# Binder Problems on a Response Regulator Surface

The target's most distinctive feature here is an exposed tyrosine on a helix, ringed by greasy residues, with charged loops nearby. The target is a response regulator receiver protein from Methanofollis, perhaps one domain of it; the binder is a nanobody. Every structure and outcome below is computed, not measured in a laboratory.

Target sequence: MGHNVLVVDDDRVTLEMMDLILHRIGYEPLIPQSIPEALEIARKRRPDLILLDVQMAPVDGWGFLDALLEGRAGADIPVMLFTARHLLPEEYARYGRRVVGVLEKPISPLELKEALDGYFSEGSG

Starting binder, the first baseline: QVQLQESGGGLVQPGGSLRLSCAASGRTFGIAAMSWFRQAPGKEREFVAVAFKVGSTTFYADSVQGRFTVSRDDAKNTVYLQMNSLKPEDTAVYYCAITQLDSSGRPEDYWGQGTQVTVSS

Predicted structure:
């Protein structure tokens, strides 16, 4: 059974590529069309992991996390950042316990598979 | 349950170096991130450095970038902080922290008791 992976990014091309790549490498991508839909999916489907781009507009990735934390459902879902920018120290201090890894854009399908396989094998015990 | 033990603190002169260690024991499976924080007297605890297992990524606070190096030895479940070119403003209690996944893959934070670093002539 493939793990459910919610992808939160405002770039439609990235979302379409991630949908194809995640499926090909053995995961079940959840691809929202909007931030409200991403929040609903996180709360109702409780994905195993969120791949989150911090650089989004008008609500950035940290704004997405703030909104998710307002509700109890989905607040404990691990987050792996998938981004091209450097984290600021205060961002890590505020959100770091949810951040279980950082992947830099761009990433090859092989690199993504290795990262996710490594992550999920560690979490399974 | 996981237990964290910091060591390596002490008194050092400005410009000197120290290497902190933090060893995890007990339940050590699923450690996704190992990090260092510090707290100077009268100040809030602040982030220093983190090493993630996935991607082998490290991040540093601006105040220590280029002077401090975080690394981890996963065979020993140990994170290190190499502190070079120490300044009096680095004086603080340094805390090790980990993000560990439970059996359902959910992250939890655990903290050590801290080790004192004092930079003074």
């Amino acid at each position: 059974m493939g793990h459910n992976v919610l992808v939160v990014d405002d770039d439609r091309v990235t979302l379409e590529m991630m949908d194809l790549i995640l499926h090909r490498i053995g995961y079940e991508p959840l691809i929202p069309q909007s931030i409200p839909e991403a929040l609903e999916i996180a709360r109702k489907r409780r994905p195993d992991l969120i791949l989150l781009d911090v650089q989004m507009a008008p609500v950035d990735g940290w704004g997405f996390l703030d909104a998710l934390l307002e509700g109890r459902a989905g607040a404990d879902i691990p987050v792996m950042l998938f981004t091209a920018r450097h984290l600021l120290p205060e961002e890590y201090a505020r959100y770091g316990r949810r951040v279980v890894g950082v992947l830099e854009k761009p990433i090859s399908p092989l690199e993504l598979k290795e990262a996710l396989d490594g992550y999920f094998s560690e979490g399974s015990g | 349950q996981v237990q964290l033990q910091e060591s390596g603190g002490g008194l050092v002169q400005p410009g000197g170096s120290l290497r902190l260690s933090c060893a995890a024991s007990g339940r050590t499976f699923g450690i996704a991130a190992m990090s260092w924080f510090r707290q100077a007297p009268g100040k809030e605890r602040e982030f220093v450095a983190v090493a993630f297992k996935v991607g082998s990524t490290t991040f540093y606070a601006d105040s220590v970038q280029g002077r401090f190096t975080v690394s981890r030895d996963d065979a020993k479940n140990t994170v290190y902080l190499q502190m070079n070119s120490l300044k009096p403003e680095d004086t603080a209690v340094y805390y090790c922290a980990i993000t560990q996944l439970d059996s359902s893959g959910r992250p939890e934070d655990y903290w050590g008791q801290g080790t004192q670093v004092t930079v003074s002539s």

Numbering runs sequentially along each chain, not by an antibody scheme. The tyrosine is target Y92. In the starting model, binder F37, F47, V50 and F52 all rest against it.

## Around D76 and the V102 strand

Problem: After D102E and P107R, both in CDR3, does the binder bind the target more or less avidly?

Solution: Less avidly, the model predicts, so the baseline stays. P107 rests on target P78 and V100, while D102 only grazes G123. Neither replacement gets a dependable placement. Perhaps a long, charged arginine suits the greasy P78 and V100 poorly.

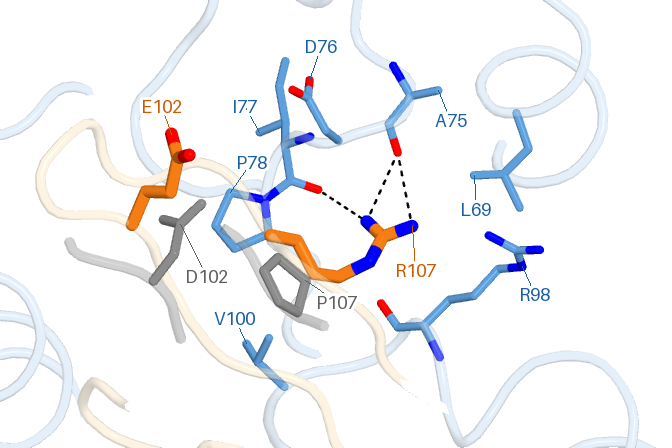
Binder replacements P107R and D102E near target D76, P78 and V100, with the old side chain gray, the new one orange and target residues blue. In every panel, a dashed line is a polar contact in that particular model; the text follows the consensus of the predictions, so the two can differ.

Problem: Could you check whether G30K in CDR1 with F59W in CDR2 gives the target a stronger partner than the baseline?

Solution: No, an equivalent one is predicted, and the baseline stays. K30 gains side-chain hydrogen bonds to the backbone of target Y119 and F120, where G30 had only a glancing touch on E122. W59 keeps F59's contacts with L87 and V102 and adds H86. V54 loses A115. Why the gains bring no benefit is not clear from the contacts.

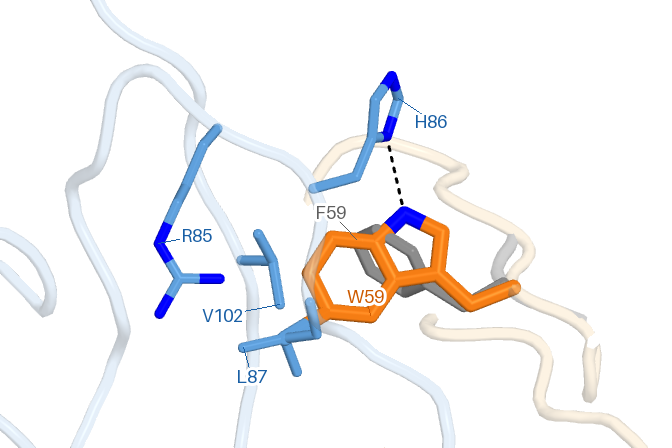
Binder replacement F59W near target H86, L87 and V102.

Problem: Before K53Y in CDR2 and R106W in CDR3 go on the order sheet: do they hurt binding to the target?

Solution: Yes, predicted binding suffers, and the baseline stays. K53 lies against target E122, and R106 forms a salt bridge with D76. Neither new side chain is placed with confidence. A likely reason is charge: tryptophan has none to offer D76.

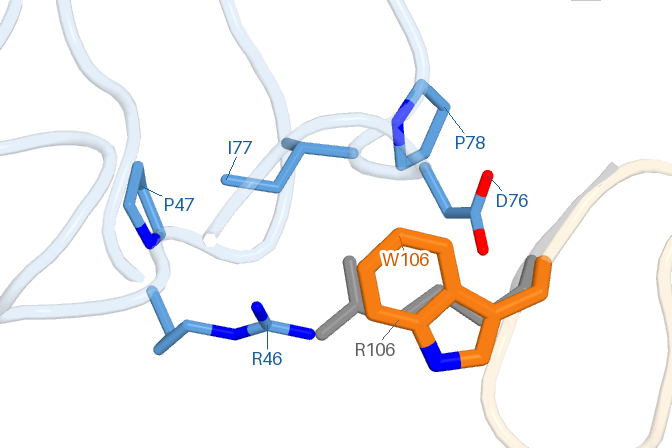
Binder replacement R106W near target R46, P47 and D76.

## The E122 end and the Y92 patch

Problem: Thinking about F29D and M34D, both in CDR1. Worth it?

Solution: Probably not; binding is predicted to fall, and the baseline stays. F29 leans on target E122, whereas M34 has no lasting contact to lose. The model cannot settle either aspartate. D29 would bring a negative charge towards the negative E122, a plausible source of trouble.

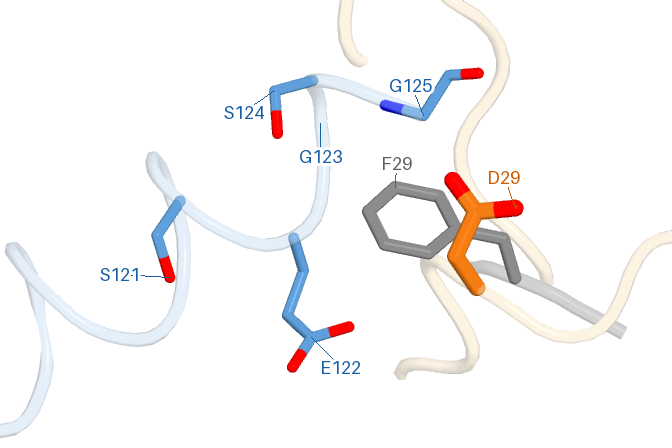
Binder replacement F29D near target S121, E122 and G123.

Problem: Which direction does the affinity for the target move with V50K and F52W in CDR2 and G105L in CDR3?

Solution: Downward, by prediction; the baseline stays. V50 sits on target Y92, and F52 spans Y92, V99, V100, G101 and V102. G105 makes only slight contacts. All three replacements lack a trustworthy position. Perhaps K50 puts a charge where a greasy side chain fits better, but the three changes cannot be separated.

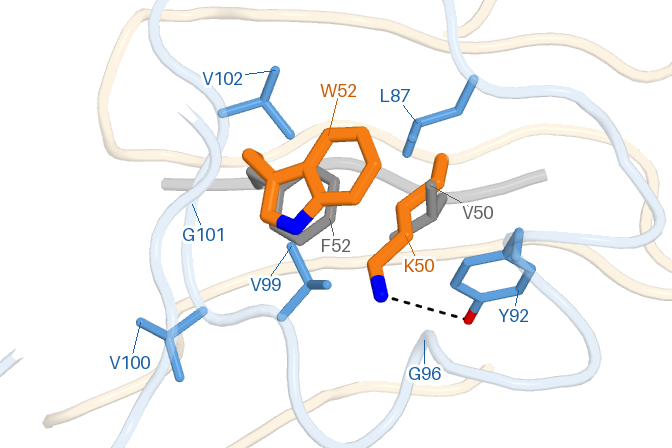
Binder replacements F52W and V50K near target Y92, V99, V100 and V102.

## From V100 to Y119

Problem: Is binding to the target preserved, improved, or reduced following A32P in CDR1 with T99V and P107A in CDR3?

Solution: Improved, and by a large predicted margin; this mutant becomes the baseline. P32 keeps A32's contact with target V100 and adds Y119. V99 rests on R97, which T99 only brushed. A107 keeps P78, gives up V100 and gains a backbone-to-backbone hydrogen bond with D76. That bond may help, since proline's backbone is less able to form one, but credit belongs to the trio.

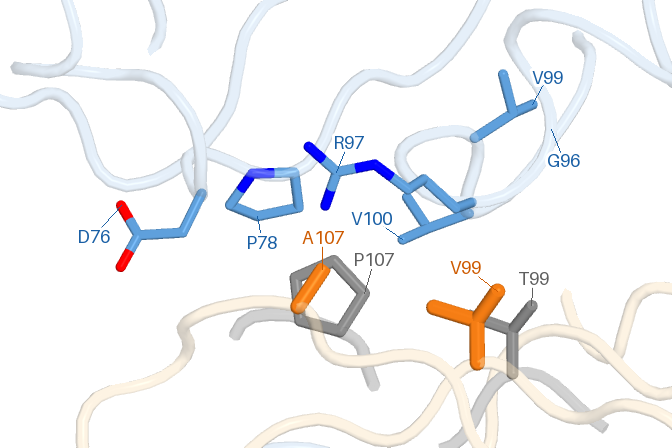
Binder replacements P107A and T99V near target D76, P78, R97 and V100.

Problem: After F29G and G30R, neighbors in CDR1, does the binder bind the target more or less avidly?

Solution: More avidly, it is predicted, and this mutant becomes the baseline. Position 29 has no lasting contact before or after. R30 lies against target E122 and its side chain hydrogen-bonds to the backbone of Y119. Opposite charges at R30 and E122 probably help. Elsewhere, V54 trades M80 and A115 for G118, and S56 gains a backbone-to-backbone hydrogen bond with V102.

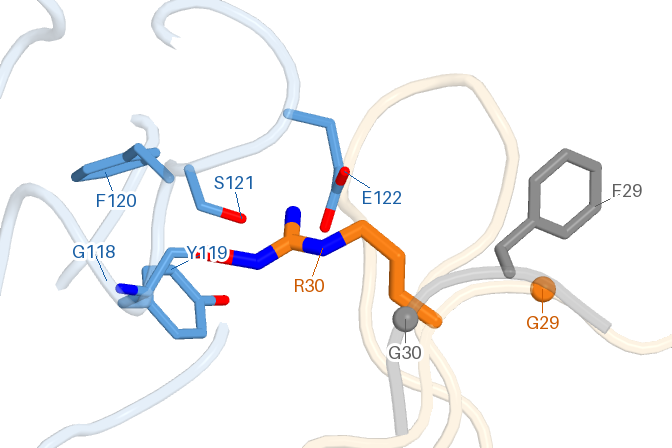
Binder replacements G30R and F29G near target G118, Y119 and E122.

## The Y92 patch and the Y119 helix

Problem: Could you check whether F52L in CDR2 with R106E in CDR3 makes a stronger partner than the baseline?

Solution: No, a much weaker one is predicted; the baseline stays. F52 still covers Y92 and the V99 to V102 stretch. R106 now touches target D76 and hydrogen-bonds to the backbone of P47, despite having the like-charged R46 close by. Both replacements lose any reliable placement. E106 would face D76 with matching negative charge, which may be part of the problem.

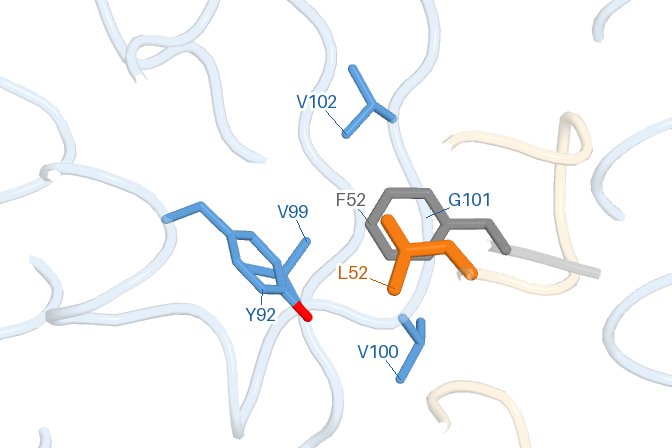
Binder replacement F52L near target Y92, V99, V100 and V102.

Problem: Before V54W in CDR2 and V99N in CDR3 go on the order sheet: do they hurt binding to the target?

Solution: Yes, badly, by prediction; the baseline stays. Yet the new contacts look attractive. W54 keeps Y119, adds E122 and hydrogen-bonds to the backbone of G118; N99 keeps R97 and hydrogen-bonds to its backbone. Meanwhile L101 loses Y119, and R106 loses its bond to P47. Tryptophan's bulk may disturb these neighbors, though the contacts do not settle it.

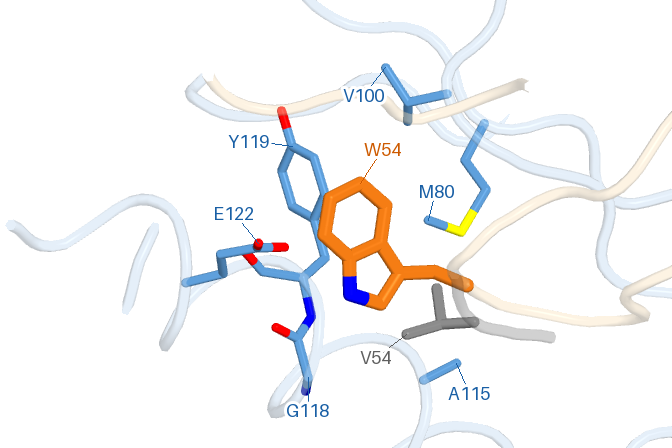
Binder replacement V54W near target G118, Y119 and E122.

## The V102 strand and the D76 loop

Problem: Thinking about S56G in CDR2 and A107P in CDR3. Worth it?

Solution: Probably not; binding is predicted to fall, and the baseline stays. S56 and A107 each hold a backbone-to-backbone hydrogen bond, with target V102 and D76 respectively, and both bonds vanish. P107 still touches P78. D109 gains a salt bridge with R97, evidently not enough to compensate. Losing the two backbone bonds is the likely cost.

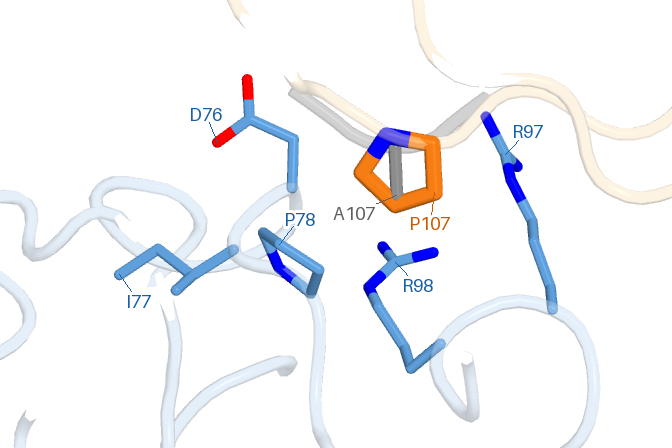
Binder replacement A107P near target D76, P78 and R97.

Problem: Which direction does the affinity for the target move with F52M, G55E and S56N, all in CDR2?

Solution: Downward, the model predicts; the baseline stays. M52 keeps most of F52's contacts but drops V100. N56 loses the backbone bond with V102. E55 leaves its faint touches on V102 and L103 for equally faint ones on E111 and A115. Its negative charge near E111 may be unwelcome.

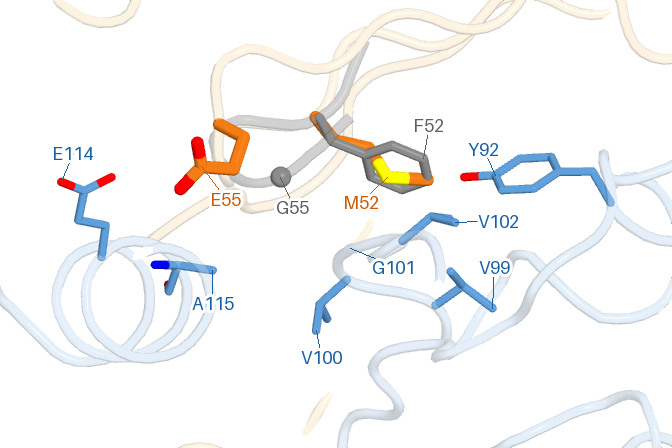
Binder replacements F52M and G55E near target Y92, V100, V102 and A115.

## The R97 loop and its surroundings

Problem: Is binding to the target preserved, improved, or reduced following V99E and R106S in CDR3?

Solution: Reduced, and heavily, by prediction; the baseline stays. V99 rests on target R97, and R106 reaches D76 and P47. Neither replacement is placed reliably. A glutamate near R97 sounds inviting on charge alone, so the contacts do not explain its part. Serine, short and uncharged, probably cannot do R106's job.

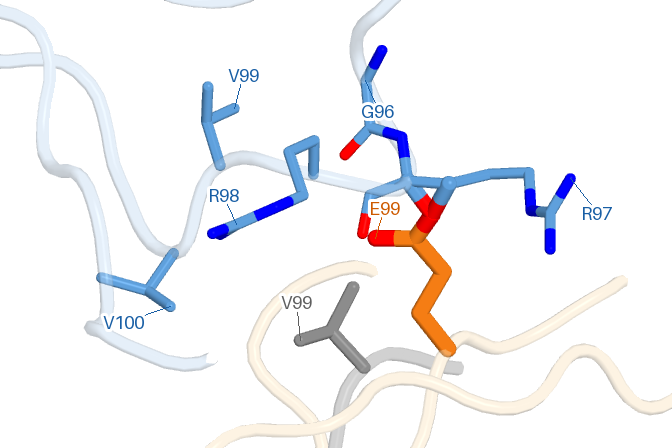
Binder replacement V99E near target R97, R98 and V99.

Problem: After A33V in CDR1 and R106Q in CDR3, does the binder bind the target more or less avidly?

Solution: Far less avidly, it is predicted; the baseline stays. V33 gains target V100 in place of faint touches on Y92 and V99. Q106 still meets D76 but loses the bond to P47's backbone. S56 also loses its bond with V102, and A107 its contact with P78. Glutamine's lack of charge may matter beside D76.

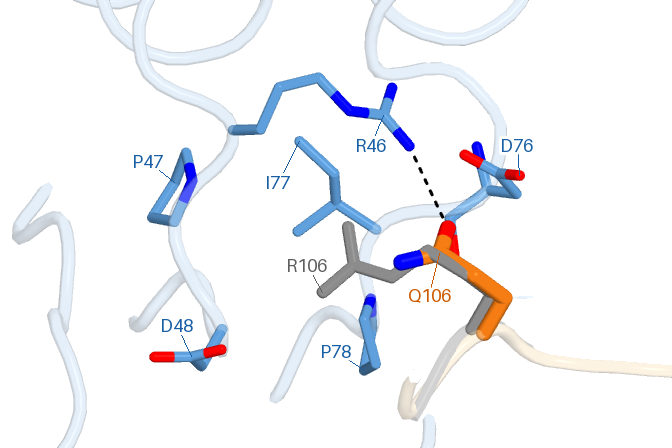
Binder replacement R106Q near target R46, P47 and D76.

Problem: Could you check whether S56W in CDR2 with L101E and D109N in CDR3 makes a stronger partner than the baseline?

Solution: No, a far weaker one is predicted; the baseline stays. W56 loses the backbone bond with target V102. E101 swaps L101's greasy contact with Y119 for a hydrogen bond. N109 keeps R97 and hydrogen-bonds to its backbone, but loses D109's salt bridge with R98. Being neutral, asparagine cannot replace that bridge, a probable part of the loss.

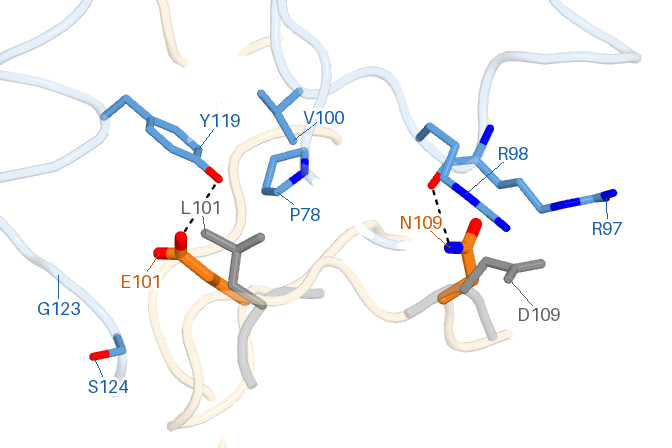
Binder replacements L101E and D109N near target R97, R98 and Y119.

Problem: Before V54T in CDR2 and R106L and A107H in CDR3 go on the order sheet: do they hurt binding to the target?

Solution: Yes, severely, by prediction; the baseline stays. T54 leaves G118 and Y119 for M80 and A115. L106 keeps D76 but loses P47's backbone, probably because leucine's side chain cannot hydrogen-bond. H107 gives up D76 and P78 for R98, and L101 loses Y119.

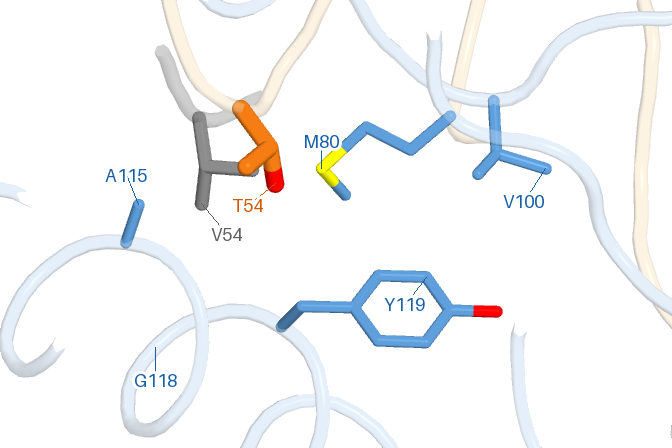
Binder replacement V54T near target M80, A115, G118 and Y119.

## The whole interface

The overall best is the baseline carrying A32P, T99V, P107A, F29G and G30R, predicted to be far better than the start.

Final binder sequence: QVQLQESGGGLVQPGGSLRLSCAASGRTGRIPAMSWFRQAPGKEREFVAVAFKVGSTTFYADSVQGRFTVSRDDAKNTVYLQMNSLKPEDTAVYYCAIVQLDSSGRAEDYWGQGTQVTVSS

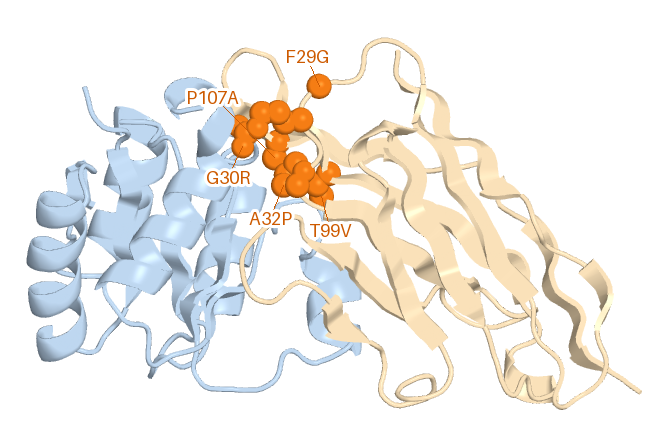
The whole final complex, with the target pale blue, the binder pale orange and the side chains that differ from the start as orange spheres.

## What this target wants from a binder

The predictions favor a greasy, aromatic center: F37, F47, V50 and F52 around target Y92. Tryptophan, leucine and methionine at 52 all sit in losing mutants, though always with companions.

At 54, keep a compact, greasy valine; tryptophan and threonine both appear in heavy losses. At 56, serine holds a backbone bond to V102 that glycine, asparagine and tryptophan all lack.

At 106, favor arginine near D76 and P47. Five different replacements there accompany losses, none tested alone. At 107, alanine is favored over proline, arginine or histidine; at 99, valine over asparagine or glutamate. Keep L101 for Y119 and the acidic D109 for R97 and R98.

Near E122, favor a positive charge at 30 and avoid an acid at 29. Lysine at 30 came out neutral alongside F59W, while arginine gained alongside F29G, so neither isolates the position. Above all, a new contact is no guarantee: several losing mutants gained some.